Client: A tryptophan on one helix is this site's most distinctive residue. The target is Nucleotide modification associated domain-containing protein, and the binder is a nanobody.

Target: MSEGHPEFLRILKEMSDLHKKKSADYGVADDIFLNIRQSSDWGVEPWVGAMVRAGDKVVRLKAAASGSELKNEGVEDSLMDLAAYAMIALALYREGKSKNAAN

Starting nanobody: DVQLVESGGGLVQAGGSLRLSCAASGFTFSLNSMYWGRQAPGKGREWVSGINSDGSIIAYASSVKGRFTISRDNAKNTLYLQMNNLKPEDTALYYCARDSGRVWNREIYWGQGTQVTVSS

In silico complex, binder last:
Amino acid sequence: MSEGHPEFLRILKEMSDLHKKKSADYGVADDIFLNIRQSSDWGVEPWVGAMVRAGDKVVRLKAAASGSELKNEGVEDSLMDLAAYAMIALALYREGKSKNAAN
Amino acid sequence: DVQLVESGGGLVQAGGSLRLSCAASGFTFSLNSMYWGRQAPGKGREWVSGINSDGSIIAYASSVKGRFTISRDNAKNTLYLQMNNLKPEDTALYYCARDSGRVWNREIYWGQGTQVTVSS
């Protein structure tokens, strides 16, 4: 007997499977977190870097909602990226708080 | 094909100002985050500032905050960096960059750069 919305839970599994597949394919943790940290030499906390990228997905999705055609990266891809950036931002935010709390 | 062409660099005295421009083509400028970076002689590349696609999120390196202003004009496909109160340590080759924005296959394209030289 399942608890919760079945499509929401299915999407969570998809995100988990995609993350695991990309990490395994490289043979080393080709961690999207590492890529964000390297590109976030912006002088800001890493989670803010993830939020900047998330903001672009929102702009892209607003364009789609207004009737613009999205090529190469459709609405579903953009929604998945937005969700992923939010998860990454949360993980990076927590990492920063743990380092500040540890002596 | 993506093209990023920086301009507006030059020689300026300390305390002075310059405005850099980056003309973009070959992609949908209005849907991409854009960045300024710089590289001083004998140093690694340093991130300077970033702006998201609609300009609603802006970030600066601590070394330039309060002195530099990033902006964009999506109608003209142009990125700007207004540099005020310039210091000799701001001397560098300044690049603009475009981020694809994909989580799993992120790509960054850098321009050729424009030289900024600040004399004391």

Consultant: All structures and outcomes here are computed predictions, with nothing measured at the bench. Numbering runs sequentially along each chain, not by antibody convention. Changed residues are the binder's, and the partners they touch are the target's.

Client: Round one makes L31F in CDR1 and S53A in CDR2. Leu31 touches target Arg60, and Ser53 hydrogen-bonds to Asp56. What happens?

Consultant: It ranks higher and becomes the running best. Phe31 reaches Ala63 and Leu70 as well as Arg60, while Ala53 keeps only its backbone bond to Asp56. The wider hydrophobic contact probably outweighs the lost hydroxyl.

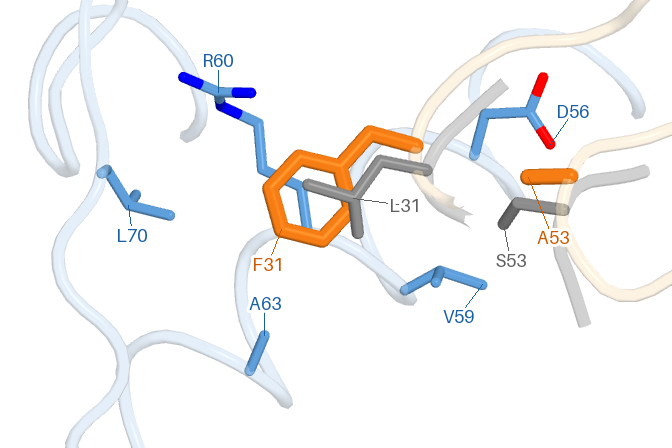
L31F and S53A, old side chains gray and new orange, with target Asp56, Arg60, Ala63 and Leu70 in blue. Here and below, any dashes link polar atoms that lie close in one sampled model; some don't hold up in repeat predictions, and the text doesn't count them.

Client: What about F31L, at that same patch, with R102S in CDR3? Arg102 forms a salt bridge with Asp81.

Consultant: That is a far poorer predicted binder. It cannot be placed reliably, so blaming the lost ring and charge is only an inference.

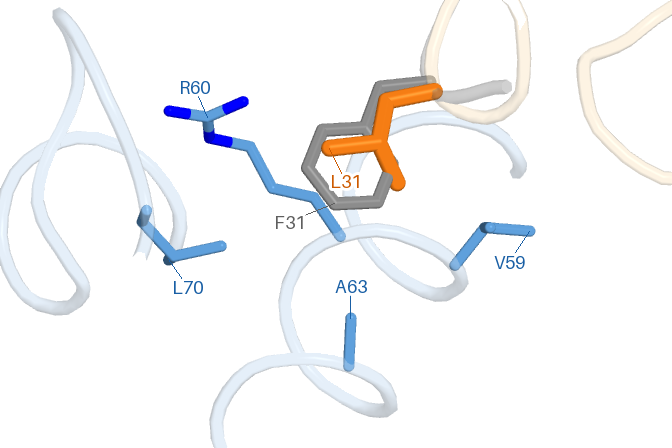
F31L near target Arg60, Ala63 and Leu70.

Client: And A53S with W104Y? Ala53 rests on Asp56, and CDR3's Trp104 on Met15, Leu18, Lys22, Ile32 and Ala84.

Consultant: The pair ranks higher and carries forward. Ser53 regains its side-chain bond to Asp56, and Tyr104 hydrogen-bonds to His19 while still touching Leu18, Lys22 and Ile32. Either hydroxyl could be responsible.

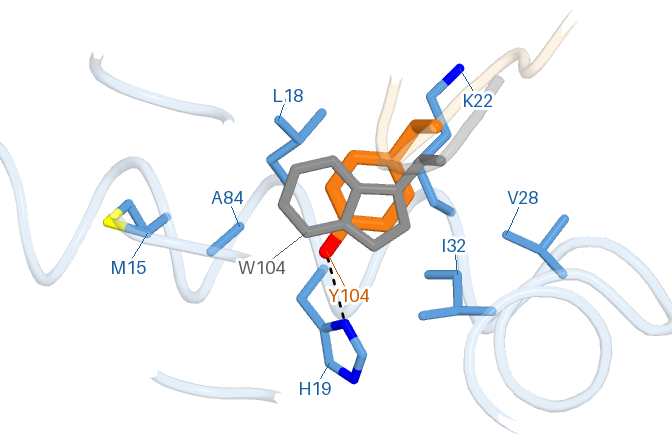
W104Y among target Leu18, His19, Lys22 and Ile32.

Client: Next come S33Y and Y104L. CDR1's Ser33 bonds to Asp56, and Tyr104 to His19.

Consultant: This ranks far lower. Tyr33 meets target Trp42 instead, and Leu104 keeps just Leu18 and a backbone bond to Lys22. Losing both original bonds and the ring's packing is the likely cost.

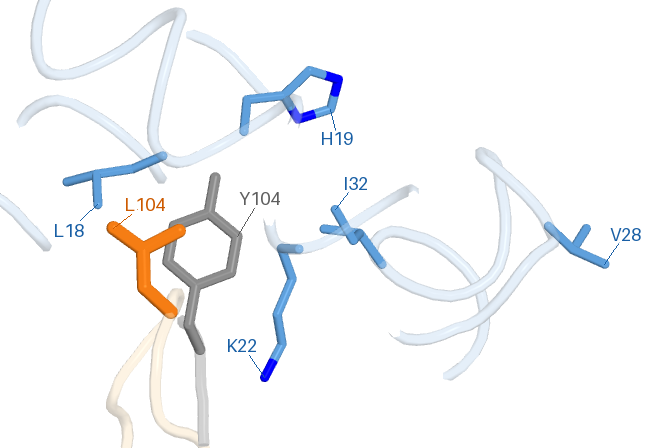
Y104L beside target Leu18, His19 and Lys22.

Client: Suppose Y104L, at that His19 contact, accompanies F31D, where Phe31 covers Val59, Arg60, Ala63 and Leu70?

Consultant: The result is a much poorer predicted binder, with no dependable placement. Aspartate might pair with Arg60, but presumably suits its nonpolar neighbors badly, and the tyrosine is gone too.

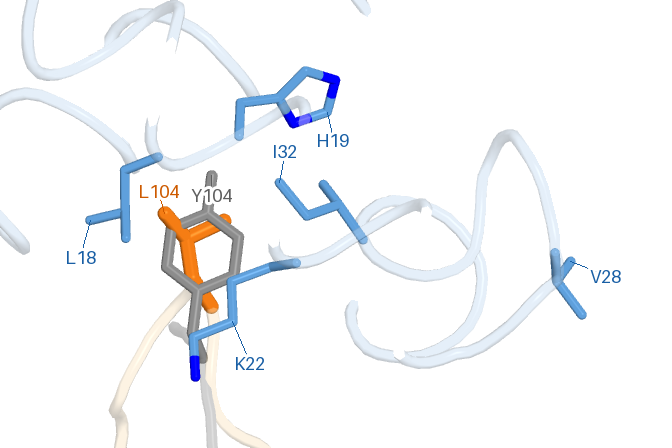
Y104L with target His19, Lys22 and Ile32.

Client: How do A59V and G101R fare? CDR2's Ala59 touches Trp42, and the backbone of CDR3's Gly101 bonds to Lys57 and Tyr85.

Consultant: They rank lower. Val59 adds contact with target Val44, but Arg101 loses the Tyr85 bond and lies near Arg60, where the like charges may repel.

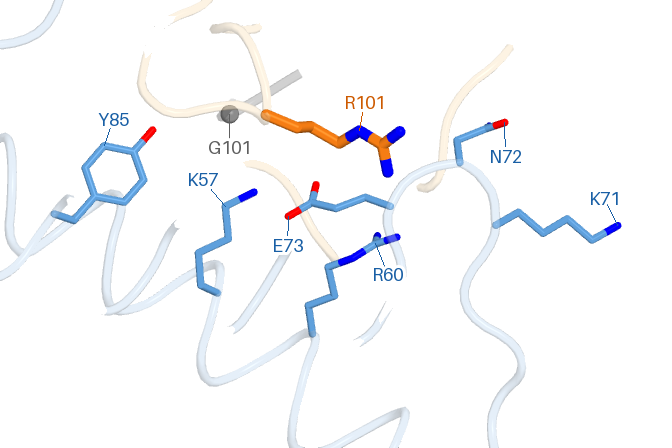
G101R near target Lys57, Arg60 and Tyr85.

Client: And N52R with R102E? CDR2's Asn52 grazes Val52 and Asp56, while Arg102 contacts Glu73 and Asp81.

Consultant: That gives a poorer predicted binder. Arg52 settles against target Val52 and Gly55, but Glu102 forfeits the Asp81 salt bridge and faces Glu73. This acidic patch probably disfavors another acid.

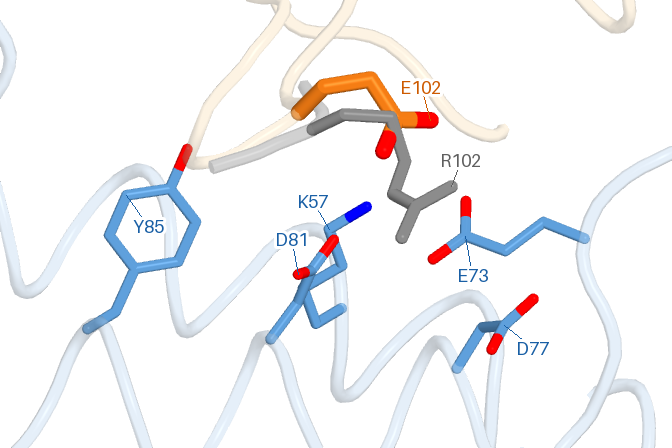
R102E near target Lys57, Glu73 and Asp81.

Client: Round eight makes N32Y in CDR1 and G50L in CDR2. Asn32 hardly reaches Asp56, and Gly50 only brushes Trp42.

Consultant: It is a better predicted binder and the new running best. Leu50 lies against Trp42, plausibly filling a gap, while Tyr32 stays peripheral. Elsewhere, binder Asp99 pairs with target Arg53, and binder Arg106 engages Tyr26 and the Asp31 backbone. Neither change can take sole credit.

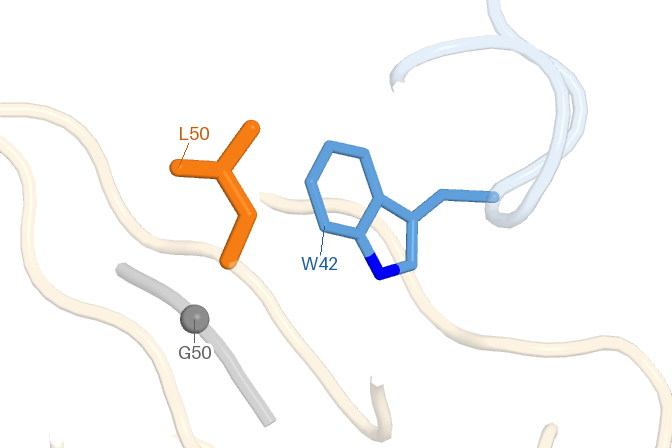
G50L beside target Trp42.

Client: What of Y35Q and L50V? CDR1's Tyr35 and Leu50 both press against Trp42.

Consultant: The design ranks lower. Val50 still contacts the tryptophan, but Gln35 scarcely does, suggesting that smaller or more polar side chains cover its ring less well.

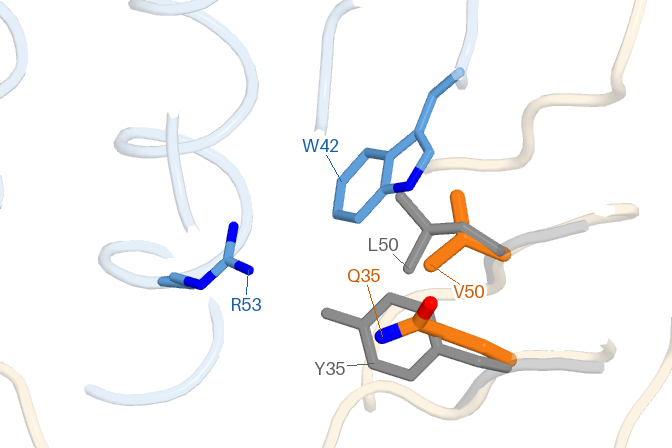
L50V and Y35Q near target Trp42 and Arg53.

Client: Then F31I with R106K? Phe31 spans Arg60, Ala63 and Leu70. CDR3's Arg106 touches Tyr26 and Asn35, pairs with Asp30 and bonds to the Asp31 backbone.

Consultant: Together they rank far lower. Ile31 retains only Arg60, and Lys106 only Tyr26. Keeping hydrophobicity and charge seems insufficient without the ring's reach and arginine's branched array of hydrogen-bond donors.

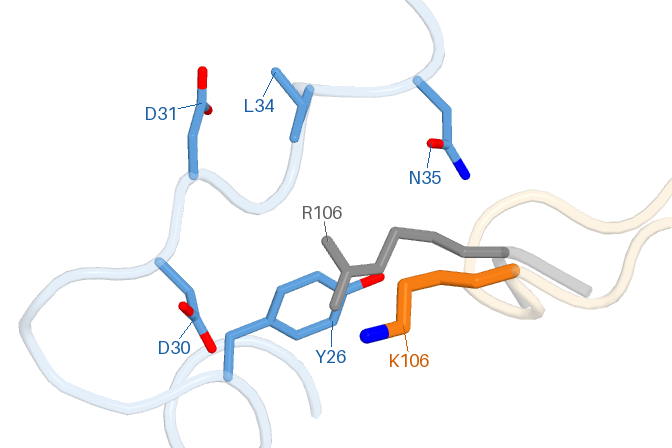
R106K near target Tyr26, Asp30, Asp31 and Asn35.

Client: How about R102N and V103Y? Arg102 pairs with Asp81, and neighboring Val103 nestles against Asp81, Ala84 and Tyr85.

Consultant: This is a poorer predicted binder. Asn102 loses the salt bridge. Tyr103 gains contacts, including a bond to His19, but binder Tyr104 loses Leu18 and its own His19 bond, so the tyrosines may compete for space.

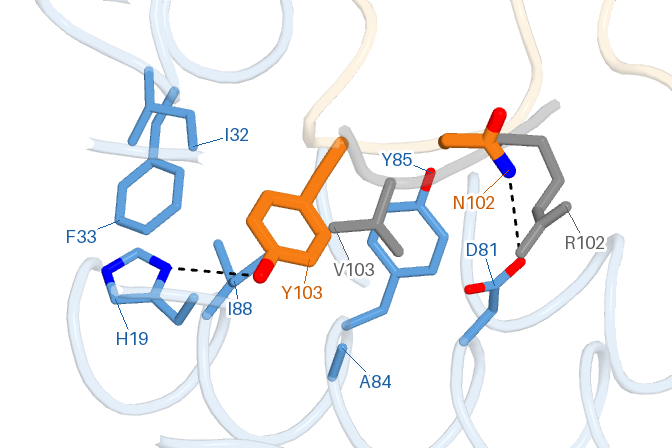
V103Y and R102N with target His19, Asp81, Ala84 and Tyr85.

Client: And Y104W with R106D, where Tyr104 bonds to His19 and Arg106 pairs with Asp30?

Consultant: The combination ranks lower. Trp104 touches His19 without bonding to it. Asp106 bonds to Tyr26 but loses Asp30 and Asp31, as one might expect of an acid beside an acidic loop.

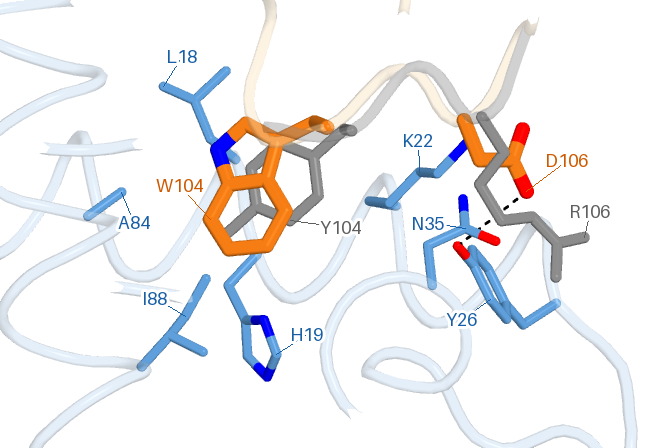
Y104W and R106D near target His19, Lys22 and Tyr26.

Client: Round thirteen combines R102S and N105D. Arg102 contacts Glu73 and Asp81, while CDR3's Asn105 skims Asn35.

Consultant: It ranks lower than the running best. Ser102 makes only glancing contact with Asp81 and Tyr85, as does Asp105 with Tyr26. The missing Asp81 salt bridge is a likely cause.

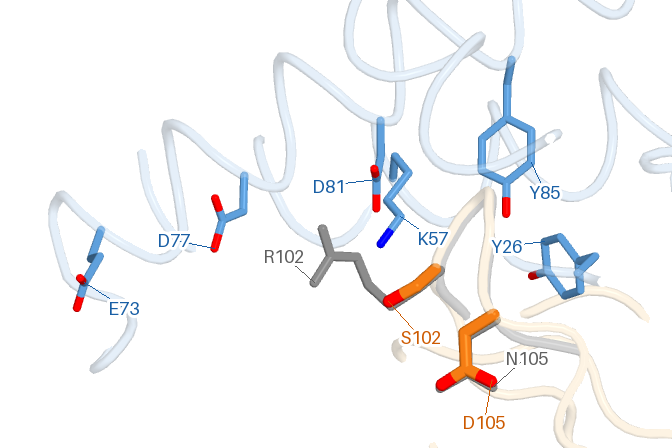
R102S and N105D with target Tyr26, Glu73 and Asp81.

Client: What do Y35V and N52E do? Tyr35 leans on Trp42, and Asn52 lightly contacts Val52 and Asp56.

Consultant: They make a poorer predicted binder. Val35 has no consistent partner, and Glu52 touches Val52 but brings negative charge near Asp56. Lost packing and repulsion could both contribute.

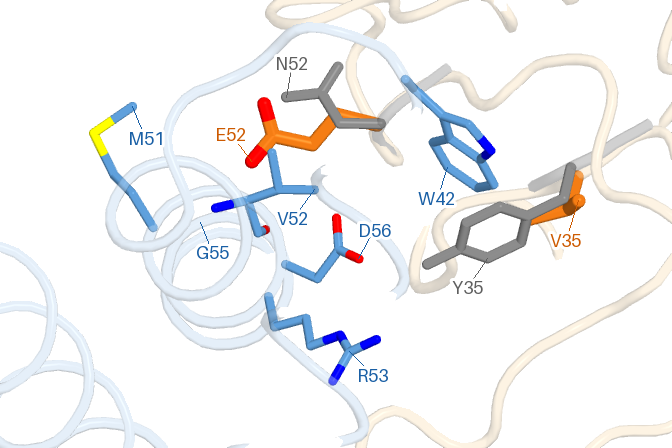
N52E and Y35V near target Trp42, Val52 and Asp56.

Client: And L50M with S53R? Leu50 touches Trp42, and Ser53 bonds to Asp56 through backbone and side chain.

Consultant: That ranks much lower. Met50 keeps Trp42, while the binder's new Arg53 trades both bonds for a salt bridge to Asp56. Its bulk may shift the nanobody, since binder Arg106 also loses Tyr26 and Asp31.

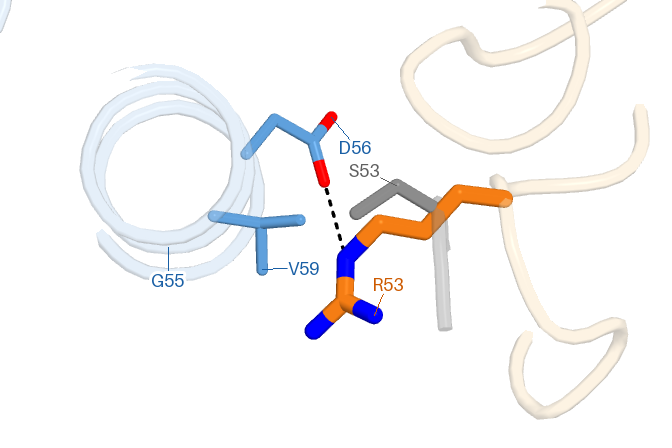
S53R beside target Gly55, Asp56 and Val59.

Client: What about G101W and R106T? Gly101's backbone bonds to Lys57, and Arg106 engages Tyr26, Asp30, Asp31 and Asn35.

Consultant: The variant ranks lower. Trp101 keeps the Lys57 bond and adds Asn72 and Glu73, but Thr106 holds only Tyr26 and Asn35. The added packing apparently fails to make up for losing the acidic loop.

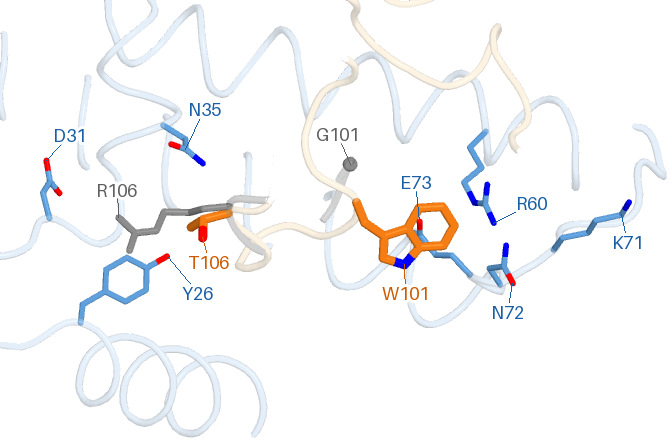
G101W and R106T near target Tyr26, Asn35, Asn72 and Glu73.

Client: Which design is best overall?

Consultant: Round eight's, carrying L31F, N32Y, G50L and W104Y. It ranks far higher than the start, and its predicted interface is moderately confident.

Its sequence: DVQLVESGGGLVQAGGSLRLSCAASGFTFSFYSMYWGRQAPGKGREWVSLINSDGSIIAYASSVKGRFTISRDNAKNTLYLQMNNLKPEDTALYYCARDSGRVYNREIYWGQGTQVTVSS

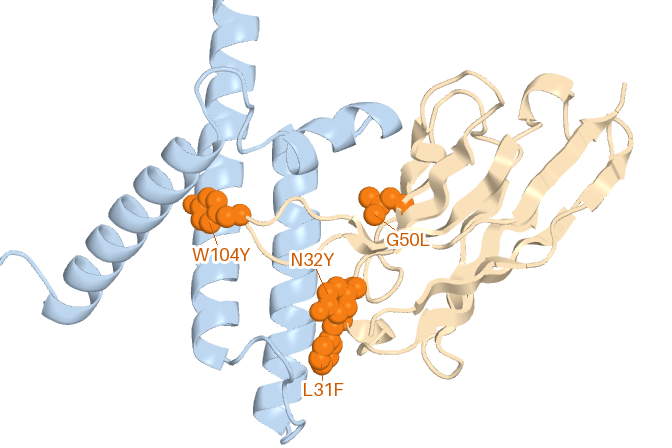
The whole final complex, target pale blue and binder pale orange, with side chains that differ from the start as orange spheres.

Client: So what does this target want from a binder?

Consultant: Changes come in pairs, so individual preferences are inferred. The predictions favor an aromatic ring at binder position 31, spanning target Arg60, Ala63 and Leu70, and hydrophobic cover for target Trp42 from Tyr35, Trp47, Leu50 and Ala59. Small serines at 33 and 53 supply hydrogen bonds to target Asp56.

In CDR3, they favor Asp99 opposite target Arg53, compact Gly101 and Val103, Tyr104 bonding to target His19, and arginines at 102 and 106 for target Asp81 and Asp30. They argue against acids at binder positions 31, 52, 102 and 106, bulk at 33, 53, 101 and 103, and giving up the rings at 31, 35 and 104.